The target is a tail terminator, a type of protein that caps the tail of a bacteriophage.

Target sequence: MNLQSLKATLEAALAGQAEVVVGFPKSNAKAPFVAIRPLTLIEGDEGTAITGDFMTLDDQTSAYCAGASVEASYNLALLVMGACQATRVDGYVLTTSMGYSGALVEGLYESQVTIQHNRGGI

Starting nanobody sequence: QLQLVESGGGLVQAGGSMRLSCAASRNDDPFILGWHRQAPGKQRELVAKIVLDRTFYADSVKGRFTISRDNTKNTVYLQMNSLKVEDTAVYYCAAFNVPEGQEYWGQGTQVTVSS

A model of the two together, with the target as the first chain:
Amino acid sequence: MNLQSLKATLEAALAGQAEVVVGFPKSNAKAPFVAIRPLTLIEGDEGTAITGDFMTLDDQTSAYCAGASVEASYNLALLVMGACQATRVDGYVLTTSMGYSGALVEGLYESQVTIQHNRGGI
Amino acid sequence: QLQLVESGGGLVQAGGSMRLSCAASRNDDPFILGWHRQAPGKQRELVAKIVLDRTFYADSVKGRFTISRDNTKNTVYLQMNSLKVEDTAVYYCAAFNVPEGQEYWGQGTQVTVSS
């Protein structure tokens, strides 16, 4: 799946409630935002957005939903799941799971959604 | 266990309207609530879903169908307008429990659109 297609899907679904970035947010990023990246992407590509040609071997993408409160981050994760669960994006039928919710990370609350990419199938 | 009961299906002429209802037995957990449909010989497809205050629609039904929720009755509605023969399908109510990762389905209701 092209991460730019997933980004566009999330931008439409969130309707301006949060910025969507591919890769890692900048060090001065403000909540609310959603950062999407392949599950296997190693922190070390900071400041470089993934162009969307990264494909995970396990067909997974992580969405990190940052909010100013536990509830804000959790509700943002719910919207990401609502946009993706059982939705066809770029030829993939997406499924979702909540990884964690409301963790304090760098002064913001973060909830993590795992997005599985199953082409045309189960 | 969550139970879902659909109602409101039946026969309607093309261009007509119909409203489906789905009663849920509880709403104390976060759920992504929605409608799917399965036409004969085809795979089940998403029609509409609602989470928090946001609604999502398949492209084939945008502008014609409206999903809504009445939290006081634990009920989700699908208002279907400008119905077409290709909307003929069994319509299923679905709820995805976010904390559990569990999906729940109703038994389905037949919608038949005649020309």

The site centres on the target's helix from Tyr74 to Cys84. It extends to Gln85 in a loop, Ala13 on another helix, and the strand residues Ala86, Thr87 and Thr96 to Met98. Numbering is sequential along each chain and follows no antibody scheme. All structures and binding outcomes here are computed rather than measured.

At the start, the nanobody's CDR1 meets the central helix through Pro30 and Ile32. In CDR2, Val51, Leu52, Arg54 and Phe56 lie along that helix, and Lys49 hydrogen-bonds at its end. CDR3 contributes Phe96 and Val98. Each variant is made from the running best, initially this design, and compared with it.

The first variant changes Val98 to Tyr in CDR3 and ranks lower. Valine rests against the target's Leu78 and Met81, whereas tyrosine keeps only Leu78, and the binder's Ile32 also loses Met81. The larger ring probably fits less well beside the helix. Val98 stays.

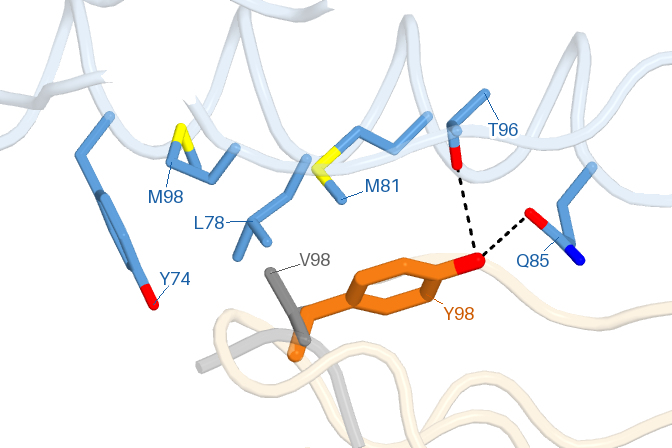
Val98 to Tyr, with the old side chain gray, the new one orange and target residues, including Leu78 and Met81, blue. Here and below, any dashes link polar atoms that lie close in one sampled model; some don't hold up in repeat predictions, and the text doesn't count them.

Changing Phe96 to His in CDR3 gives a predicted gain. Phenylalanine simply leans on the target's Gln85. Histidine keeps that contact and adds hydrogen bonds to Gln85 and the backbone of the target's Thr96, while the binder's Ile32 now reaches Gln85 too. A ring with polar nitrogens appears to suit this polar edge of the site. His96 is carried forward.

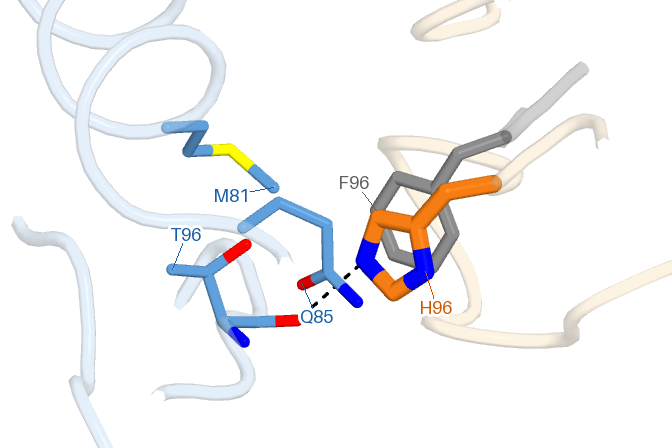
Phe96 to His, beside the target's Met81, Gln85 and Thr96.

A variant combining Ile32 to Thr, Lys49 to His, Val51 to Ala and Phe56 to Ile is far less likely to bind, by the model. In the running best, Lys49 hydrogen-bonds to the target's Thr87 and the backbone of Gly82 and Gln85, and the other three residues cover the helix between Leu78 and Gln85. The variant cannot be placed reliably, so its contacts are unknown and no single substitution can be blamed. None is kept.

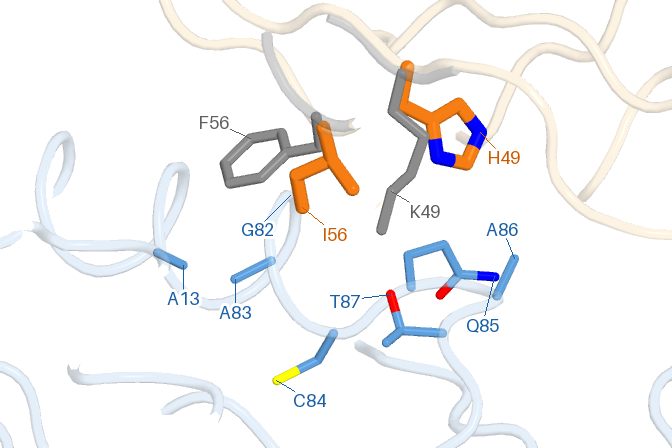
Lys49 to His and Phe56 to Ile, overlaid on the earlier design's pose near the target's Ala13, Gly82, Gln85 and Thr87.

On its own, Lys49 to Thr in CDR2 brings a large predicted loss. Lysine's long, positively charged side chain suits the end of a helix, where backbone carbonyls are exposed. Threonine is probably too short to make the same bonds to the target's Gly82, Gln85 and Thr87, although the model offers no dependable arrangement in which to check this.

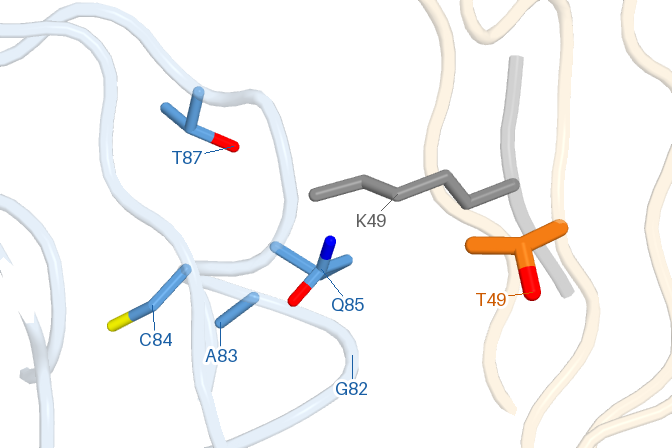
Lys49 to Thr, with the target's Gly82, Gln85 and Thr87.

Together, Val51 to Ala, Arg54 to Val, His96 to Phe and Val98 to Pro make a variant that is inferior by the score. Ala51 only grazes the target's Leu78 and Leu79, against which valine sat. Val54 keeps the target's Leu79 but gives up arginine's hydrogen bonds to Gln17 and the Ala13 backbone. Phe96 touches the target's Met81 and Gln85 without histidine's hydrogen bonds, and Pro98 keeps Leu78 and Met81 but loses Met98. The binder's Ile32 also leaves Gln85. Undoing the earlier gain at position 96 plausibly contributes, but the four effects cannot be separated.

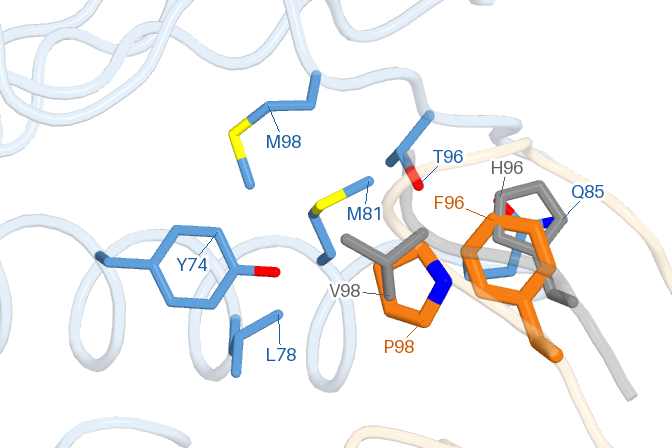
Val98 to Pro and His96 to Phe, near the target's Leu78, Met81, Gln85 and Met98.

With Lys49 to Tyr, predicted affinity is much lower. No trustworthy pose emerges to show what replaces lysine's hydrogen bonds. Tyrosine has reach and a hydroxyl group, but it is bulky, stiff and uncharged, which suggests that length alone does not satisfy the end of the target's helix.

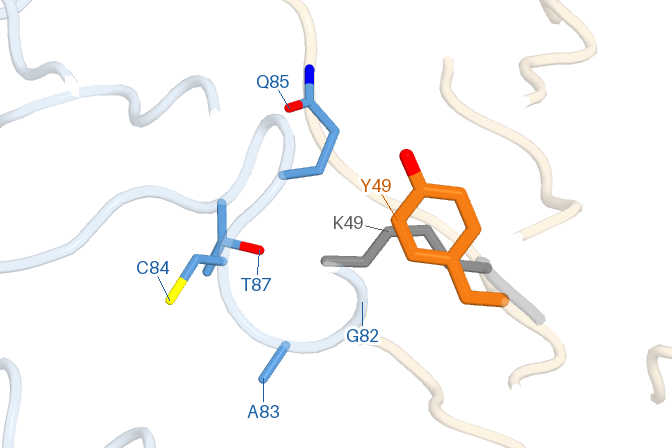
Lys49 to Tyr, beside the target's Gly82, Gln85 and Thr87.

Another variant carries Lys49 to Arg, Leu52 to Pro and Phe56 to Tyr in CDR2, plus Gly101 to Glu in CDR3, and ranks far lower. Its position on the target is uncertain. Besides Lys49, it replaces the leucine lying against the target's Asn75, Leu78 and Leu79 and the ring covering Ala13, Gly82 and Ala83. The original Gly101 only brushes the target's Thr96. Keeping a positive charge at position 49 does not save this combination, but arginine is not tested alone.

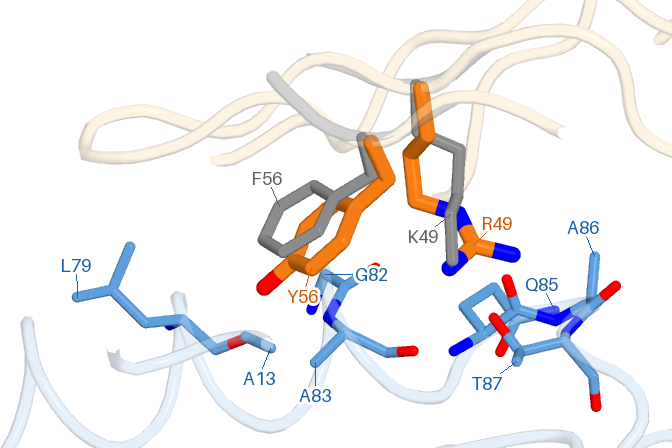
Lys49 to Arg and Phe56 to Tyr, overlaid on the earlier design's pose with the target's Ala13, Gly82, Ala83 and Gln85.

Changing Val51 to Phe in CDR2 makes the design far inferior by the score. Valine nestles against the target's Leu78 and Leu79, while the variant has no reliable placement. Both side chains are hydrophobic, so the likely difficulty is the ring's bulk so close to the helix.

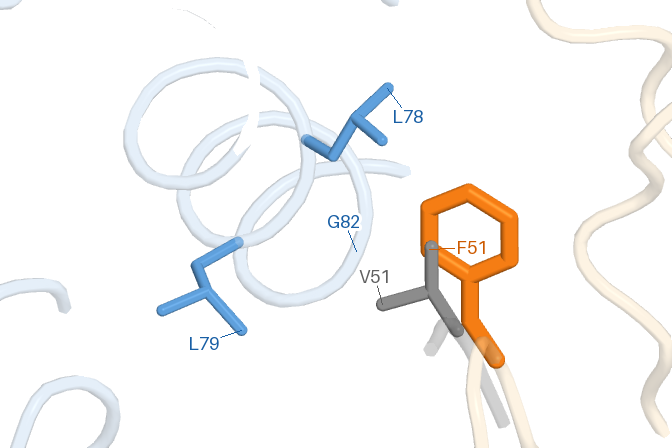
Val51 to Phe, with the target's Leu78, Leu79 and Gly82.

Phe56 to Lys, also in CDR2, produces a large predicted loss. Phenylalanine covers the target's Ala13, Gly82 and Ala83, small residues that offer a shallow, nonpolar surface. A flexible, charged side chain is presumably a poor substitute for a flat ring there, though the variant's pose is too uncertain to inspect.

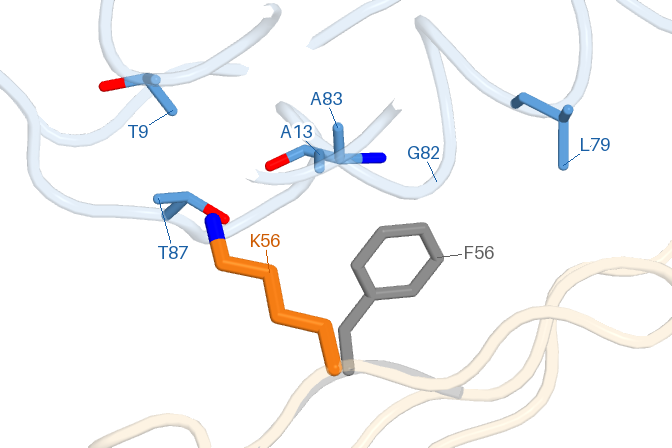
Phe56 to Lys, overlaid on the earlier design's pose near the target's Ala13, Gly82 and Ala83.

After Pro99 to Phe in CDR3, the nanobody is more likely to bind, by the model. Proline has no consistent contact with the target, whereas phenylalanine lies against the target's Met98. The binder's neighbouring Val98 also gains a backbone-to-backbone hydrogen bond with that methionine. The ring adds hydrophobic contact, and removing proline may free the loop to line up with the target's strand. Phe99 joins His96 in the running best.

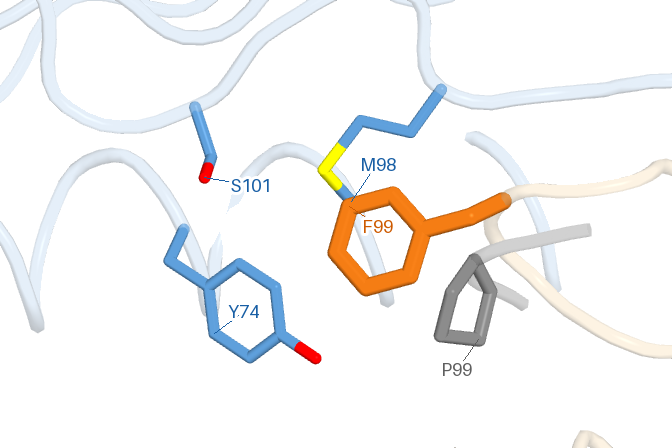
Pro99 to Phe, beside the target's Tyr74, Met98 and Ser101.

Combining Val51 to Gly, Phe56 to Asn, His96 to Gln and Glu103 to Leu leaves predicted affinity far lower. The first two substitutions remove hydrophobic side chains from the target's Leu78, Gly82 and Ala83, and the other two replace hydrogen-bond partners of its Gln85. The model cannot settle on a pose, and each substitution's share of the loss is unknown.

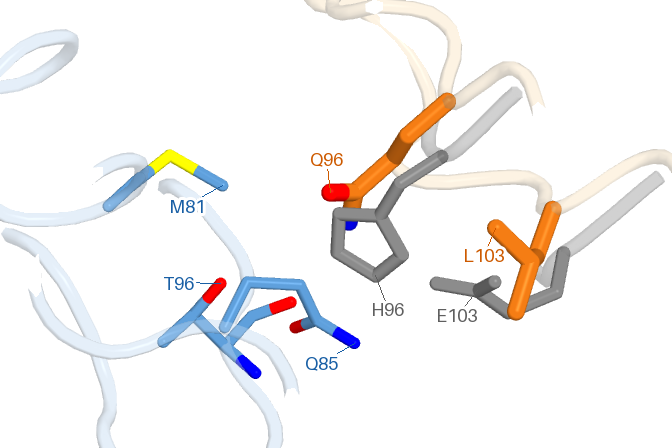
His96 to Gln and Glu103 to Leu, overlaid on the earlier design's pose with the target's Met81, Gln85 and Thr96.

The variant with Phe56 to Asp ranks much lower. The ring's contacts with the target's Gly82 and Ala83 disappear, and aspartate makes no lasting contact in their place. Charges of both signs have now fared badly here, which supports the inference that this patch needs nonpolar cover.

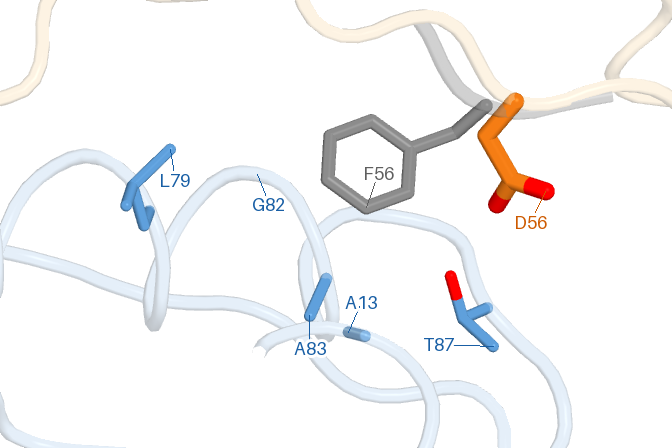
Phe56 to Asp, near the target's Ala13, Gly82 and Ala83.

Changing Glu103 to Gly in CDR3 leaves predicted affinity about the same. Glutamate hydrogen-bonds to the target's Gln85, and glycine makes no regular contact. That bond seems to add little, perhaps because the binder's Lys49 and His96 already engage the same residue. The running best keeps Glu103.

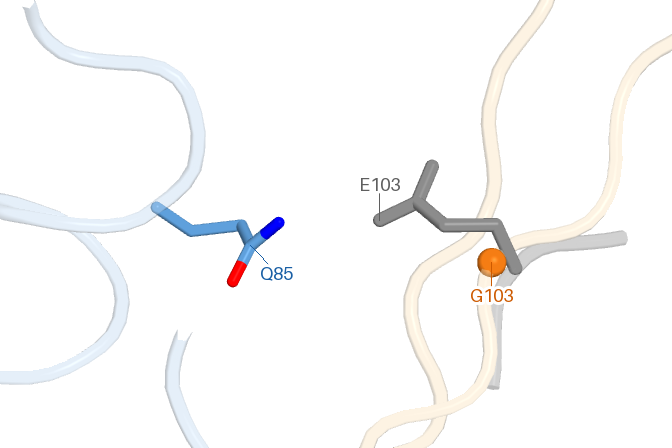
Glu103 to Gly, with the target's Gln85.

Val51 to Phe, now in the presence of Phe99, is again a large predicted loss. This time the contacts can be read: the ring keeps valine's contact with the target's Leu78 and adds Gly82. The binder's Ile32 also gains Gln85, and Lys49 bonds to the backbone of the target's Ala83. However, the binder's Leu52 loses the target's Asn75 and Leu79, and Val98 loses Leu78. The ring appears to make room for itself at its neighbours' expense.

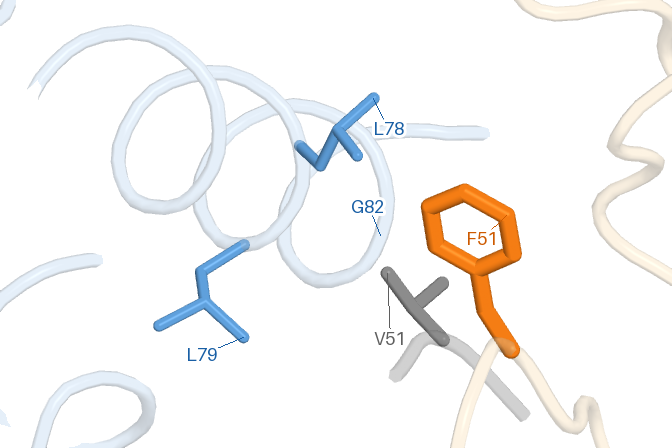
Val51 to Phe, beside the target's Leu78, Leu79 and Gly82.

A variant with Arg54 to Val and Thr55 to Pro in CDR2, and Asn97 to Asp and Glu100 to Asn in CDR3, is superior by the score. Val54 still touches the target's Leu79 but lacks arginine's hydrogen bonds to Gln17 and the Ala13 backbone. The other three positions have no consistent target contact before or after. Elsewhere, the binder's Ile32 regains the target's Gln85, and Lys49 settles against Gly82. These contacts do not clearly explain the gain, which may reflect loop shape and cannot be credited to any one substitution. All four are carried forward.

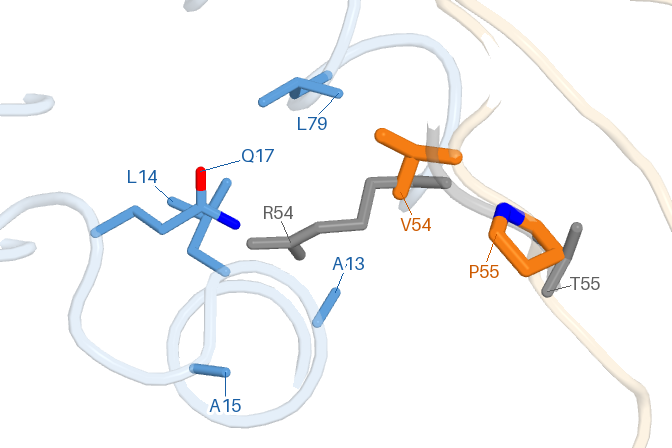
Arg54 to Val and Thr55 to Pro, near the target's Ala13, Gln17 and Leu79.

Changing His96 to Phe makes the design less likely to bind, by the model. Phenylalanine stays against the target's Gln85 but loses the hydrogen bonds to it and to the Thr96 backbone. The binder's Ile32 and framework Leu46 also leave the target's Gln85 and Ala86, respectively, and Val98 loses its backbone bond to the target's Met98. Histidine is thus favored in both directions of this exchange, probably for its hydrogen bonds, and it stays.

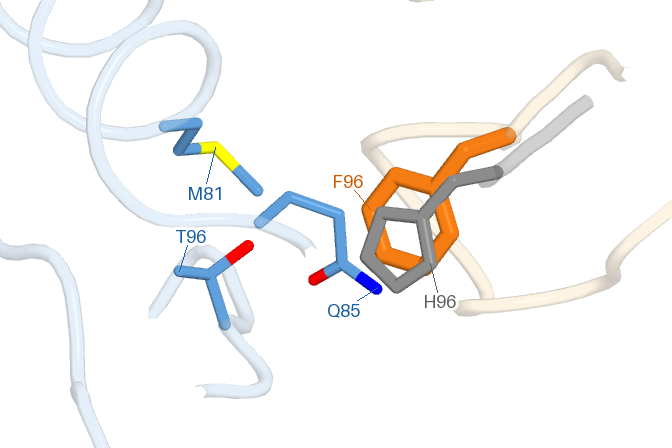
His96 to Phe, with the target's Met81, Gln85 and Thr96.

With Glu103 to Met, the design ranks about level with the running best. Methionine lies against the target's Gln85 in place of hydrogen-bonding to it. The binder's Val51 and His96 gain packing with the target's Leu79 and Thr96, respectively, while Ile32 loses Met81 and Gln85 and Lys49 loses its bond to Thr87. These shifts may offset one another, and the substitution is not kept.

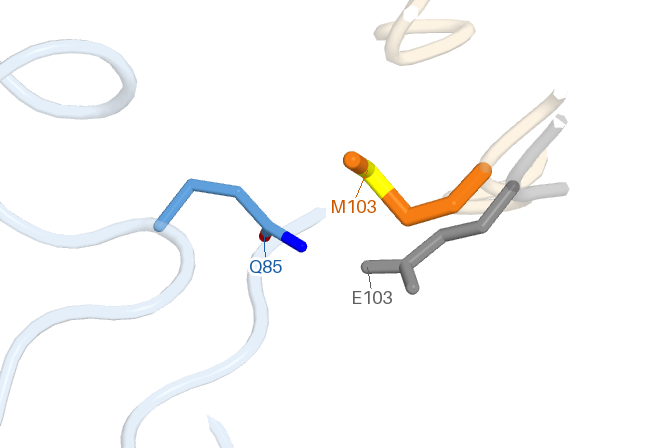
Glu103 to Met, beside the target's Gln85.

The best design overall carries Arg54 to Val, Thr55 to Pro, Phe96 to His, Asn97 to Asp, Pro99 to Phe and Glu100 to Asn. It ranks far higher than the start, and its interface is predicted with confidence.

Final sequence: QLQLVESGGGLVQAGGSMRLSCAASRNDDPFILGWHRQAPGKQRELVAKIVLDVPFYADSVKGRFTISRDNTKNTVYLQMNSLKVEDTAVYYCAAHDVFNGQEYWGQGTQVTVSS

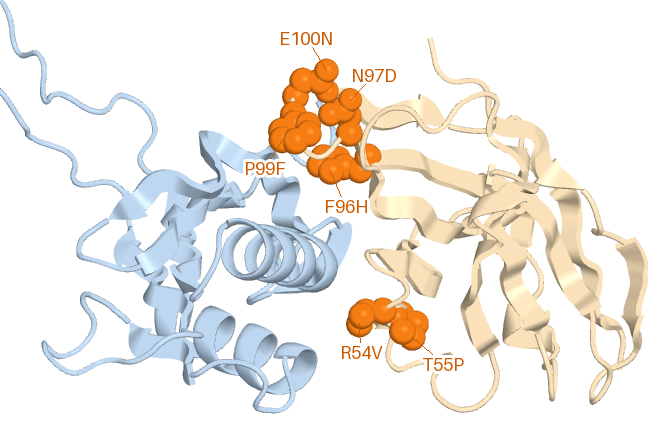
The whole final complex, with the target pale blue, the binder pale orange and the side chains that differ from the start as orange spheres.

The predictions favor a binder that covers the target's central helix with well-fitted hydrophobic side chains. The binder's Phe56 lies over the target's Ala13, Gly82 and Ala83, and compact valines at binder positions 51 and 98 meet Leu78. The binder's Ile32, Leu52 and Val54 complete this cover, though none is tested alone. Where the helix ends, the model favors hydrogen bonds: from Lys49 to the target's Thr87 and the Gly82 and Gln85 backbone, and from His96 to the target's Gln85 and Thr96 backbone. A hydrophobic ring at binder position 99 extends the interface to the target's Tyr74 and Met98, while position 103 tolerates both glycine and methionine. The substitutions to avoid, by these predictions, are those that replace Lys49, put a charge at position 56, crowd position 51 or 98 with an aromatic ring, or remove the hydrogen-bonding ability of position 96.